Reading mutations in a nanobody against a DUF937 protein

The target is a DUF937 domain-containing protein from Alcaligenaceae, and the sequence shown may be just one domain of it. The site is a mostly helical surface that mixes nonpolar side chains with polar and charged ones. The binder is a 112-residue nanobody whose three variable loops, CDR1 to CDR3, sit on a conserved framework. All structures and outcomes here are computed predictions, and none has been tested in the laboratory.

Target sequence: MTMSLLNSVLSRAASVVLGKDQKEQATLLTAFLQAVNQYPGGINGLLEAFKQGGLGAVVQSWMSQGENLPIAPAQLQQVLGHSMVDDLVSKTGLNQDSVLNHLSSLLPVVVDKIFSQNNNTVNDSGQVDMSQVMSTVFAMLTKK

Starting nanobody: EVQLVESGGGLVQAGGSLRLSCVASGIGADLDFAAWYRQPPGNERDWVATIILHLTVYADSVKGRFTVSRDNAKNTLYLQMNSLEPEDTATYYCWDYENKIWGQGTLVTVSS

Modelled complex:
Amino acid sequence: MTMSLLNSVLSRAASVVLGKDQKEQATLLTAFLQAVNQYPGGINGLLEAFKQGGLGAVVQSWMSQGENLPIAPAQLQQVLGHSMVDDLVSKTGLNQDSVLNHLSSLLPVVVDKIFSQNNNTVNDSGQVDMSQVMSTVFAMLTKK
Amino acid sequence: EVQLVESGGGLVQAGGSLRLSCVASGIGADLDFAAWYRQPPGNERDWVATIILHLTVYADSVKGRFTVSRDNAKNTLYLQMNSLEPEDTATYYCWDYENKIWGQGTLVTVSS
């Protein structure tokens, strides 16, 4: 059917080749957001853990206009705890250093996306809608 | 070109099981980033499950009953559906995130 041929042409024109690093980042982001949903209080509970670890200003910078403050892998591990980092290692097959390095780079973007005023990815209970998160993660990696 | 072909749909009694297959063909068809969606009669297409490399993620409505797996040697994505309910009645579609292409769909009807 000509629709099948047309669909194939449109698919090739729109397709994106993801490199190994981008595939690892997509897997890790998805696993992280699943882990956030299992965290007490969801994303809101995790943000409170950042505040109690002395990183409230860092997280606030990710949610506001202006310069995003960086977070080091060691600071991130301190807040997330060994249990969550081990879970992410298990779910992704990445080693601990890779998990922490990728998340350090990705968290400012993730927090900004989750807390966008026009985004309903997170409900009132701090739970991430995984169907919308998958679309968001893929868009970030394909520069959509 | 990448093409996805679903199969395995049919009529099943409530409480029964079905396994759907999605075979991918064409250059670059590896299903590393793939999903199952379903469209109930008269409704919008709903997300069912996603597989990203080895990670699987499920909609709450199917968690514990449905399992996604992939056979890389056969370039095939599977959806094992257990404990089927009438609310699972839908046309099931395979989606490739990288190539942004749907399969043709396979109809699942769950009778009471």

Residues are numbered sequentially along each chain, without an antibody numbering scheme. In the starting model, the binder's CDR1 lies against target Leu18, Lys23 and Ala26. CDR2 covers target Lys23, Thr27, Thr30, Ala31, Gln34 and Met134, while CDR3 reaches Leu18 and Phe138. The binder's framework residue Trp47 rests on target Met130 and Ser131. Every mutation is in the binder, and each variant is built from and compared with the current lead, initially the starting nanobody.

Claim: the E98Y variant and the current lead are predicted to bind the target about equally. True or false?

Result: False; the variant is predicted to bind far worse. Binder Glu98, in CDR3, lies against target Leu18. With tyrosine there, the nanobody has no reliable placement on the target. An aromatic ring might seem a good partner for leucine, but the added bulk or the lost negative charge may outweigh that. Glu98 stays.

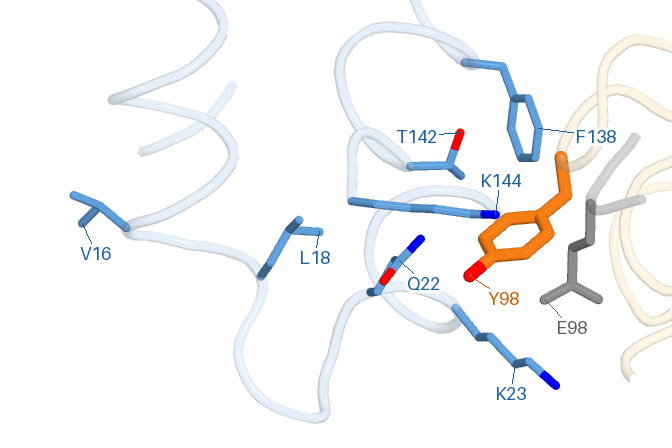
E98Y near target Leu18, Lys23 and Phe138, with the old side chain in gray, the new one in orange and target residues in blue. Throughout, dashed lines are the polar contacts of just the one model drawn; the text counts only contacts that most of the models share.

Does Y97Q impair predicted binding to the target?

Result: Yes, predicted binding is impaired. Binder Tyr97, also in CDR3, rests against target Phe138, whereas the glutamine variant yields no trustworthy pose. A flexible polar amide is probably a poorer partner for the phenylalanine than a ring with a broad nonpolar surface. The lead is unchanged.

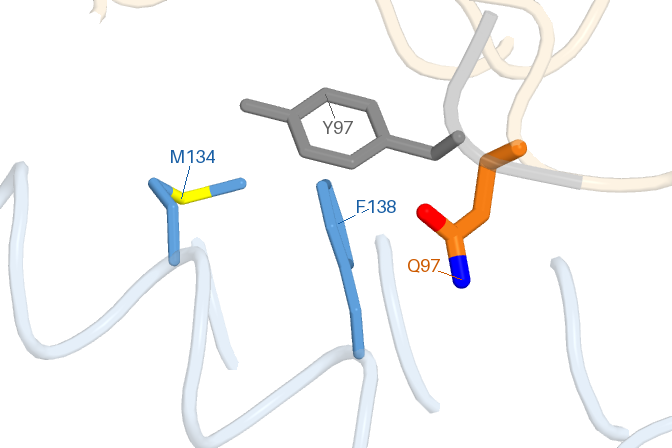
Y97Q beside target Met134 and Phe138.

In what direction, if any, would L55W/K100Y move predicted binding?

Result: Sharply downward. Binder Leu55, in CDR2, nestles against target Thr27, Thr30 and Ala31, while Lys100, in CDR3, only grazes target Lys144. The double mutant cannot be placed with confidence. Tryptophan may be too large for the spot leucine fills, but the two mutations arrive together, so neither can be blamed alone. Both are dropped.

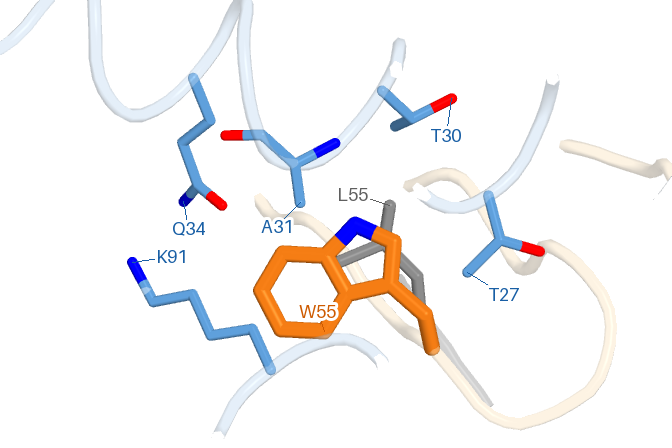
L55W among target Thr27, Thr30, Ala31, Gln34 and Lys91.

Claim: the D32S variant and the current lead are expected to bind about equally. True or false?

Result: False; the variant is expected to bind worse. Binder Asp32, in CDR1, forms a salt bridge with target Lys23. Serine offers that lysine only a hydrogen bond, and neighboring binder Phe33 loses its own contact with it. In this pose, a neutral hydroxyl seems a weaker match for the positive charge than a carboxylate. Asp32 is retained.

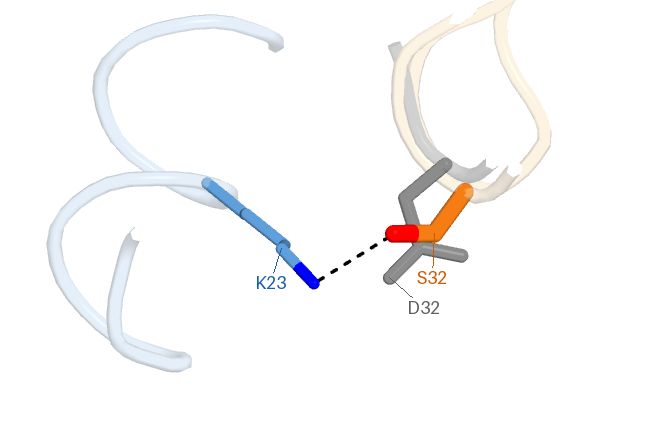
D32S next to target Lys23.

Does Y97P impair modelled binding?

Result: No, it improves modelled binding. Like tyrosine, proline at binder position 97 contacts target Phe138, but the nanobody settles into a different pose. Binder Ala35 and framework Tyr37 now also reach Phe138, and binder Phe33 leaves target Leu18 and Ala26 and picks up Leu141. The salt bridge from binder Asp32 to target Lys23 is lost, so the improved arrangement evidently does without it.

Proline keeps the nonpolar ring surface that glutamine lacks, is more compact than tyrosine and restricts the backbone. Together these traits may let more of the binder close around Phe138. The Y97P variant becomes the current lead.

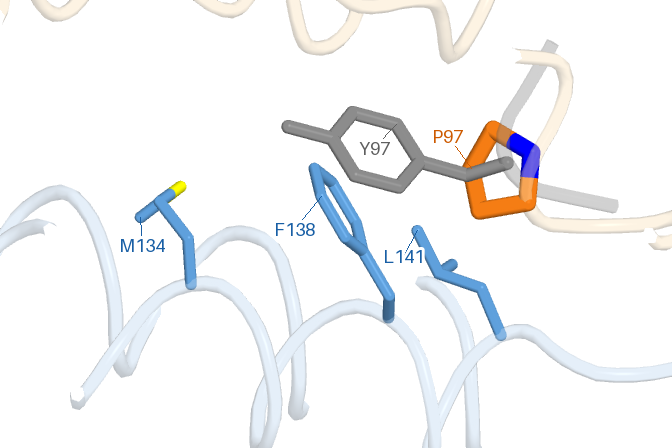
Y97P with target Met134, Phe138 and Leu141.

In what direction, if any, would L53S/H54N shift predicted binding?

Result: Upward. In the current pose, binder Leu53 only brushes target Thr27, as does the serine replacing it. Neither histidine nor asparagine at position 54 holds a steady contact. The gain appears next door, where binder Leu55 comes to rest on Thr27. Smaller polar residues may help this CDR2 turn sit against the helix, although the credit cannot be divided between them. Both mutations join Y97P in the lead.

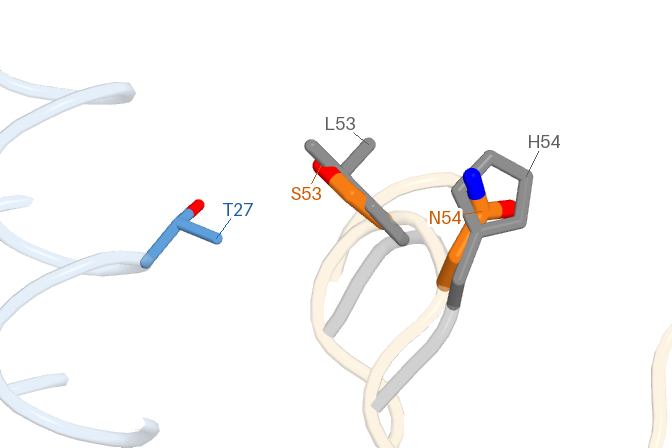
L53S/H54N near target Thr27.

Claim: the V57Y variant and the current lead have about the same predicted affinity. True or false?

Result: False; predicted affinity is much lower for the variant. Binder Val57, in CDR2, now leans on target Met130. With tyrosine, no dependable pose emerges. The space beside the methionine plausibly suits a compact nonpolar side chain and cannot take a long aromatic one. Val57 stays.

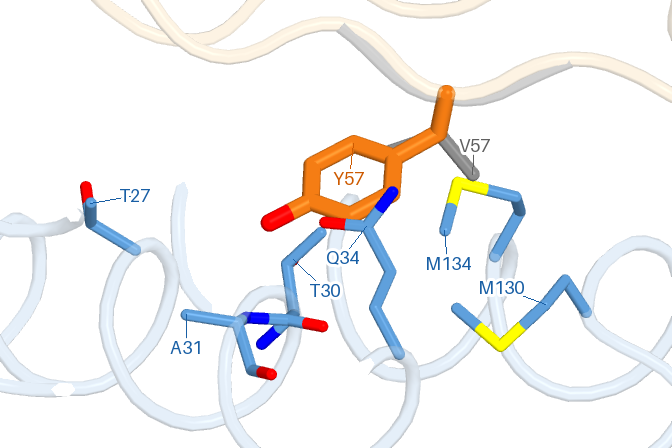
V57Y laid onto the earlier design's pose, with target Thr30, Gln34, Met130 and Met134 nearby.

Does A35L impair computed binding?

Result: Yes, computed binding is severely impaired. Binder Ala35, at the end of CDR1, sets its methyl group against target Phe138. The leucine variant finds no convincing position on the target. Leucine is chemically compatible with phenylalanine, so the likely problem is size: its three extra carbons may occupy room that the target's ring needs. The lead keeps alanine.

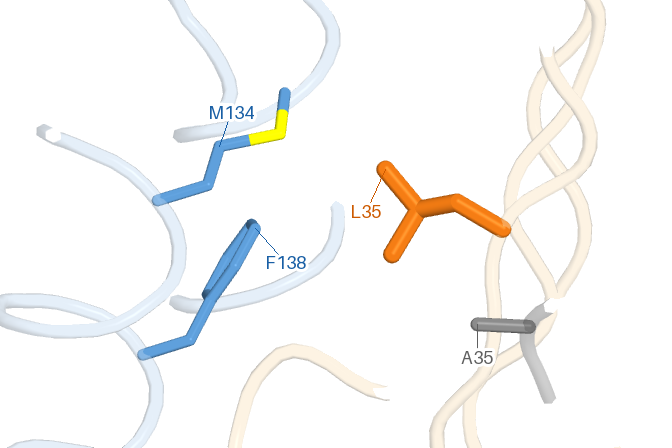
A35L beside target Met134 and Phe138.

Which way, if at all, would T56S move predicted binding?

Result: Neither way; it stays about where it is. Binder Thr56, in CDR2, hydrogen-bonds to target Gln34 through its backbone, and serine does the same. A bond made by the main chain need not depend on threonine's extra methyl group, which probably explains the tolerance. With no clear gain, Thr56 remains.

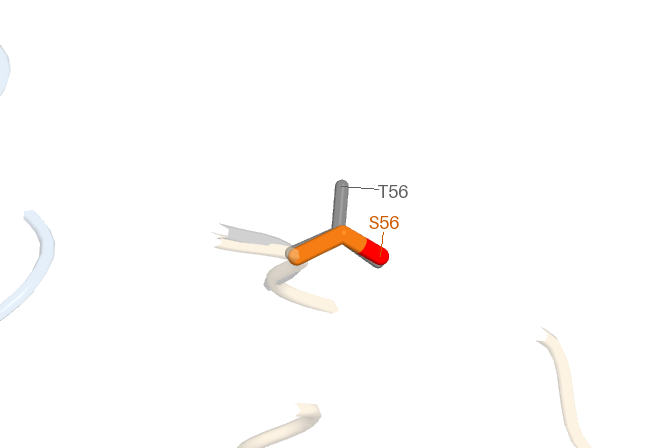
T56S, with no target residue close enough to be drawn.

Claim: the F33L variant and the current lead are modelled to bind about equally. True or false?

Result: True, modelled binding is about equal. Binder Phe33, in CDR1, touches target Lys23 and Leu141. Leucine keeps Leu141 and exchanges Lys23 for Phe138, while binder Asp32 regains its salt bridge to Lys23. These changes appear to balance, suggesting that nonpolar surface serves here whether or not it is aromatic. The lead keeps Phe33.

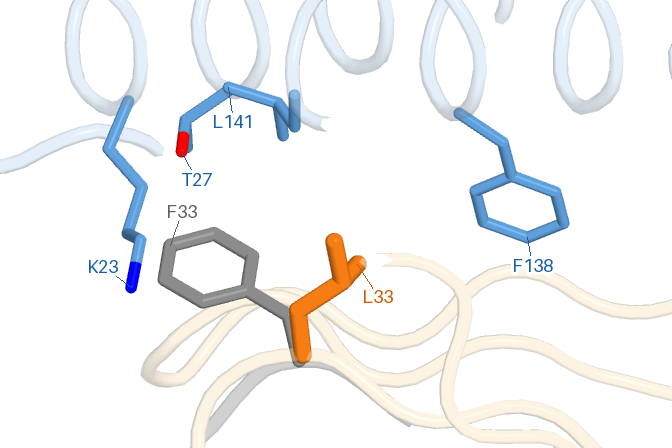
F33L among target Lys23, Thr27, Phe138 and Leu141.

Does L55Y impair predicted binding?

Result: Yes, by a large margin in the prediction. Binder Leu55 contacts target Thr27, Thr30, Ala31 and Lys91, and tyrosine retains only Thr27. The pose moves, and binder Val57 slides from target Met130 to Thr30. Two hydrogen bonds also disappear: one from the backbone of binder Thr56 to target Gln34, the other between the backbones of binder Glu98 and target Lys143.

A large ring apparently cannot fit where leucine does, and the cost spreads as far as CDR3. That reading also agrees with the earlier tryptophan-containing variant. Leu55 stays.

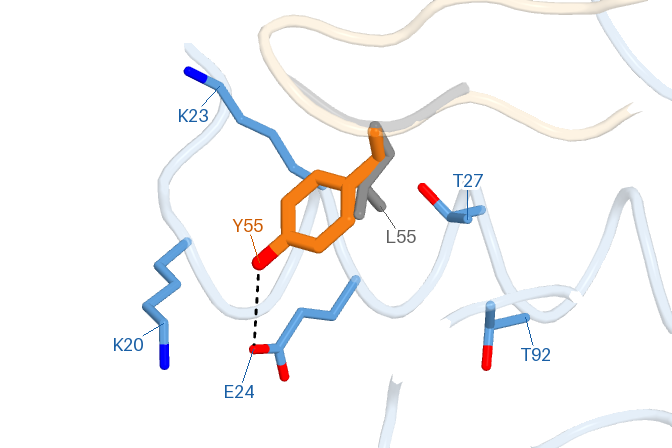
L55Y, with the old binder laid onto the new pose, near target Lys23, Glu24, Thr27 and Thr92.

In what direction, if any, would V57F/E98L move computed binding?

Result: Steeply downward. Binder position 57 trades valine's contact with target Met130 for phenylalanine's contacts with Thr30, Gln34 and Met134, while binder Leu55 loses Thr27, Thr30 and Ala31. In the lead, binder Glu98 forms a salt bridge with target Lys23, touches Leu141 and makes a backbone hydrogen bond with Lys143. Leucine merely lies against Lys23.

The new ring may crowd out Leu55, and leucine cannot pair with a charge. Either could explain the decline, and this variant does not separate them. Neither mutation is kept.

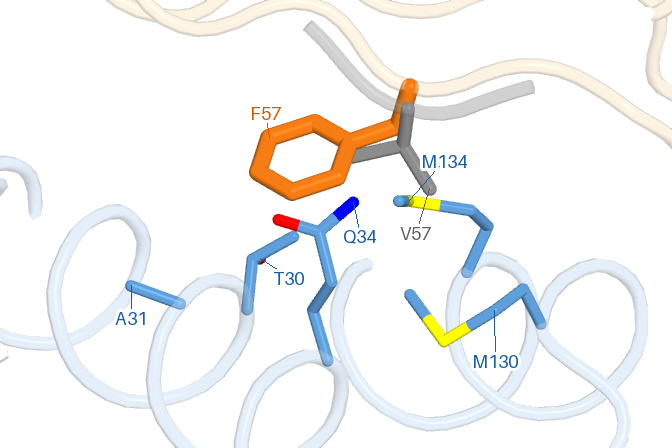
V57F among target Thr30, Ala31, Gln34, Met130 and Met134.

Claim: the A34M variant and the current lead are predicted to bind about equally. True or false?

Result: False; the variant is predicted to bind better. Binder position 34, in CDR1, has no lasting target contact as either alanine or methionine. Elsewhere, binder Asp30 gains a salt bridge to target Lys23 and binder Trp47 reaches Phe138, while binder Leu55 lets go of Thr27. This position usually points into a nanobody's core, so methionine may support the loop from within, though the contacts do not establish that. A34M is added to the lead.

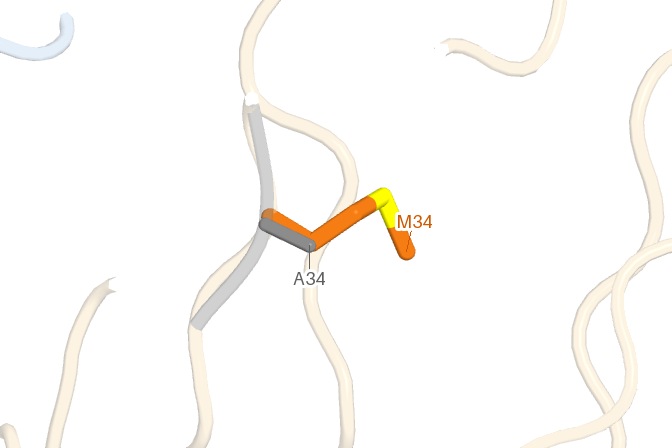
A34M, with no target residue near enough to be shown.

Does A35I impair expected binding?

Result: Yes, expected binding drops greatly. Binder Ala35 still sits against target Phe138, and isoleucine leaves the complex without a reliable pose. Leucine and isoleucine branch at different points yet fare alike, which suggests that added volume is the difficulty. Ala35 is retained.

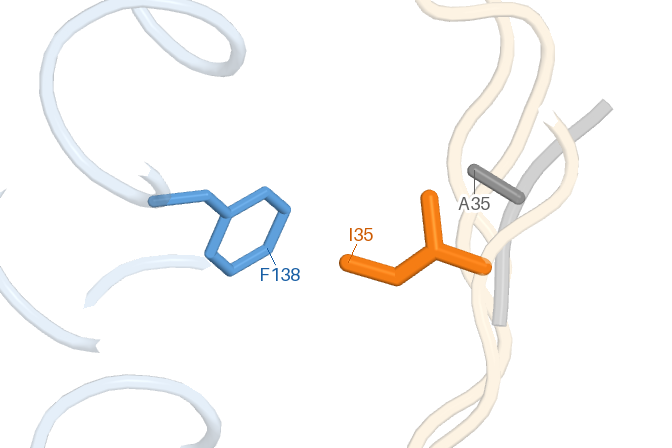
A35I next to target Phe138.

In what direction, if any, would S53D move modelled binding?

Result: Far downward. Binder Ser53 now rests on target Thr27, and the aspartate variant has no credible placement. An acid might look attractive with target Lys23 nearby, but a charge pressed against the helix may lose surrounding water without finding a well-positioned partner. The lead keeps serine.

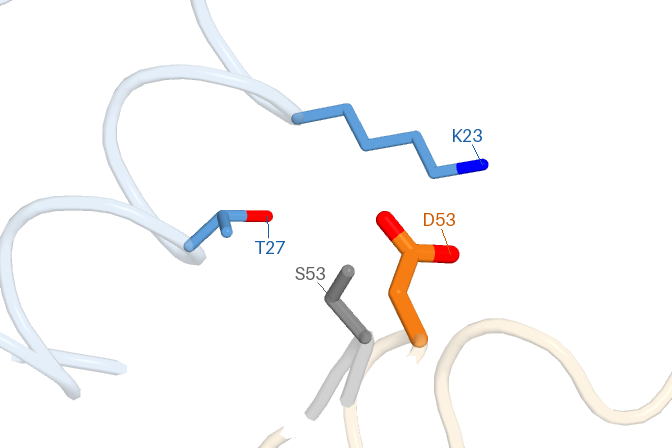
S53D near target Lys23 and Thr27.

Claim: the S53T/V57I variant and the current lead have about equal computed affinity. True or false?

Result: False; the variant's computed affinity is much weaker. Each mutation adds just one carbon. At binder position 53, threonine only skims target Thr27, where serine sits snugly. At position 57, isoleucine keeps target Met130 and adds Thr30. These modest contact changes do not explain so large a fall. CDR2 may fit too closely to accept extra bulk, but the responsible mutation is unknown, and both are discarded.

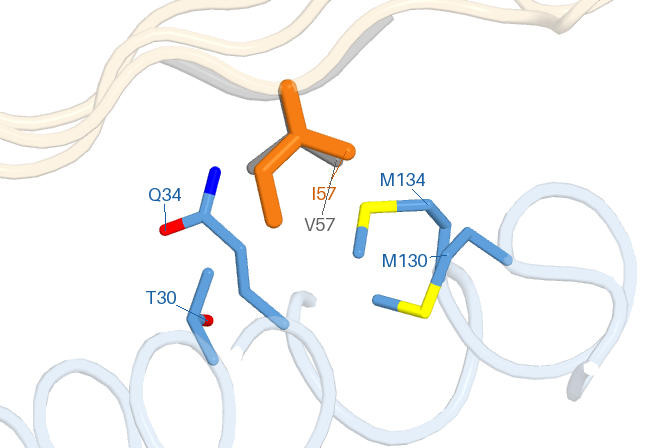
V57I with target Thr30, Gln34, Met130 and Met134.

Does V57A impair predicted binding?

Result: Yes, predicted binding is heavily impaired. Binder Val57 presses against target Met130, whereas alanine makes only glancing contact with Thr30, Gln34 and Met130. The pose shifts. Binder Asp32 takes over the salt bridge to target Lys23 from Asp30, binder Phe33 gains target Ala26 but loses Leu141, and binder Ala35 parts from Phe138. Since every variant with a larger residue here also fares poorly, valine seems to be about the size this spot accommodates. The lead is unchanged.

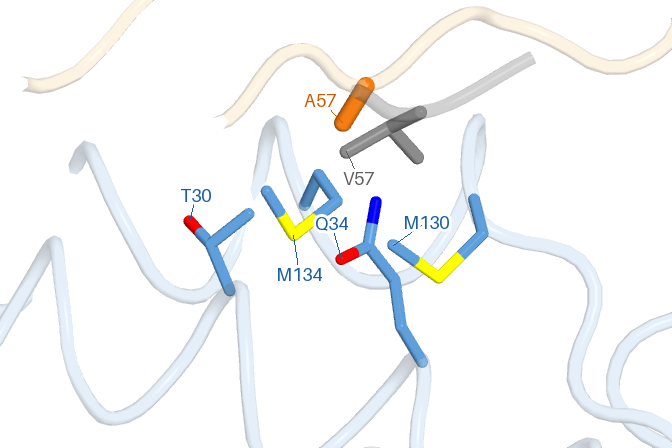
V57A beside target Thr30, Gln34, Met130 and Met134.

The best design overall carries A34M/L53S/H54N/Y97P. It is predicted to bind far better than the starting nanobody, and its interface is modelled with confidence.

Final nanobody: EVQLVESGGGLVQAGGSLRLSCVASGIGADLDFMAWYRQPPGNERDWVATIISNLTVYADSVKGRFTVSRDNAKNTLYLQMNSLEPEDTATYYCWDPENKIWGQGTLVTVSS

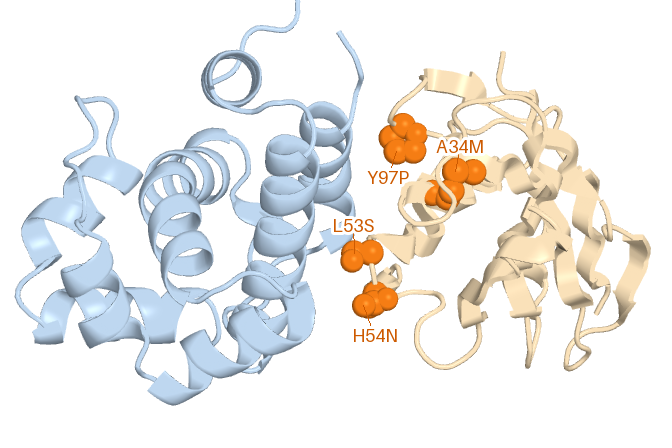
The whole final complex, with the target in pale blue, the binder in pale orange and the side chains that differ from the start as orange spheres.

The predictions favor a close nonpolar enclosure for target Phe138, formed by binder Ala35, Tyr37, Trp47, Thr50, Trp95 and Pro97. Position 35 does best with tiny alanine, and position 97 with proline ahead of tyrosine or glutamine. Binder Trp47 also covers target Met130, Ser131 and Met134. At position 33, phenylalanine or leucine can supply the contact with target Leu141. Behind these residues, methionine at position 34 is favored without steadily touching the target.

Along target Ala26 to Gln34 and across to Met130, the predictions favor closely sized CDR2 side chains: Ile52, Ser53 (introduced together with Asn54), Leu55 and Val57. Position 56 bonds to target Gln34 through its backbone and accepts threonine or serine. Target Lys23 is met by acidic partners, binder Asp30 and Glu98, and binder residues 97 to 100 lie along target Thr142 and Lys143, held partly by backbone hydrogen bonds. Binder Asp60 sits near the like-charged target Asp129, a possible repulsion that no variant tests.

The changes to avoid, according to these predictions, are extra bulk at position 35, aromatic rings at 55 or 57, shrinking Val57, aspartate at 53 and giving up the glutamate at 98.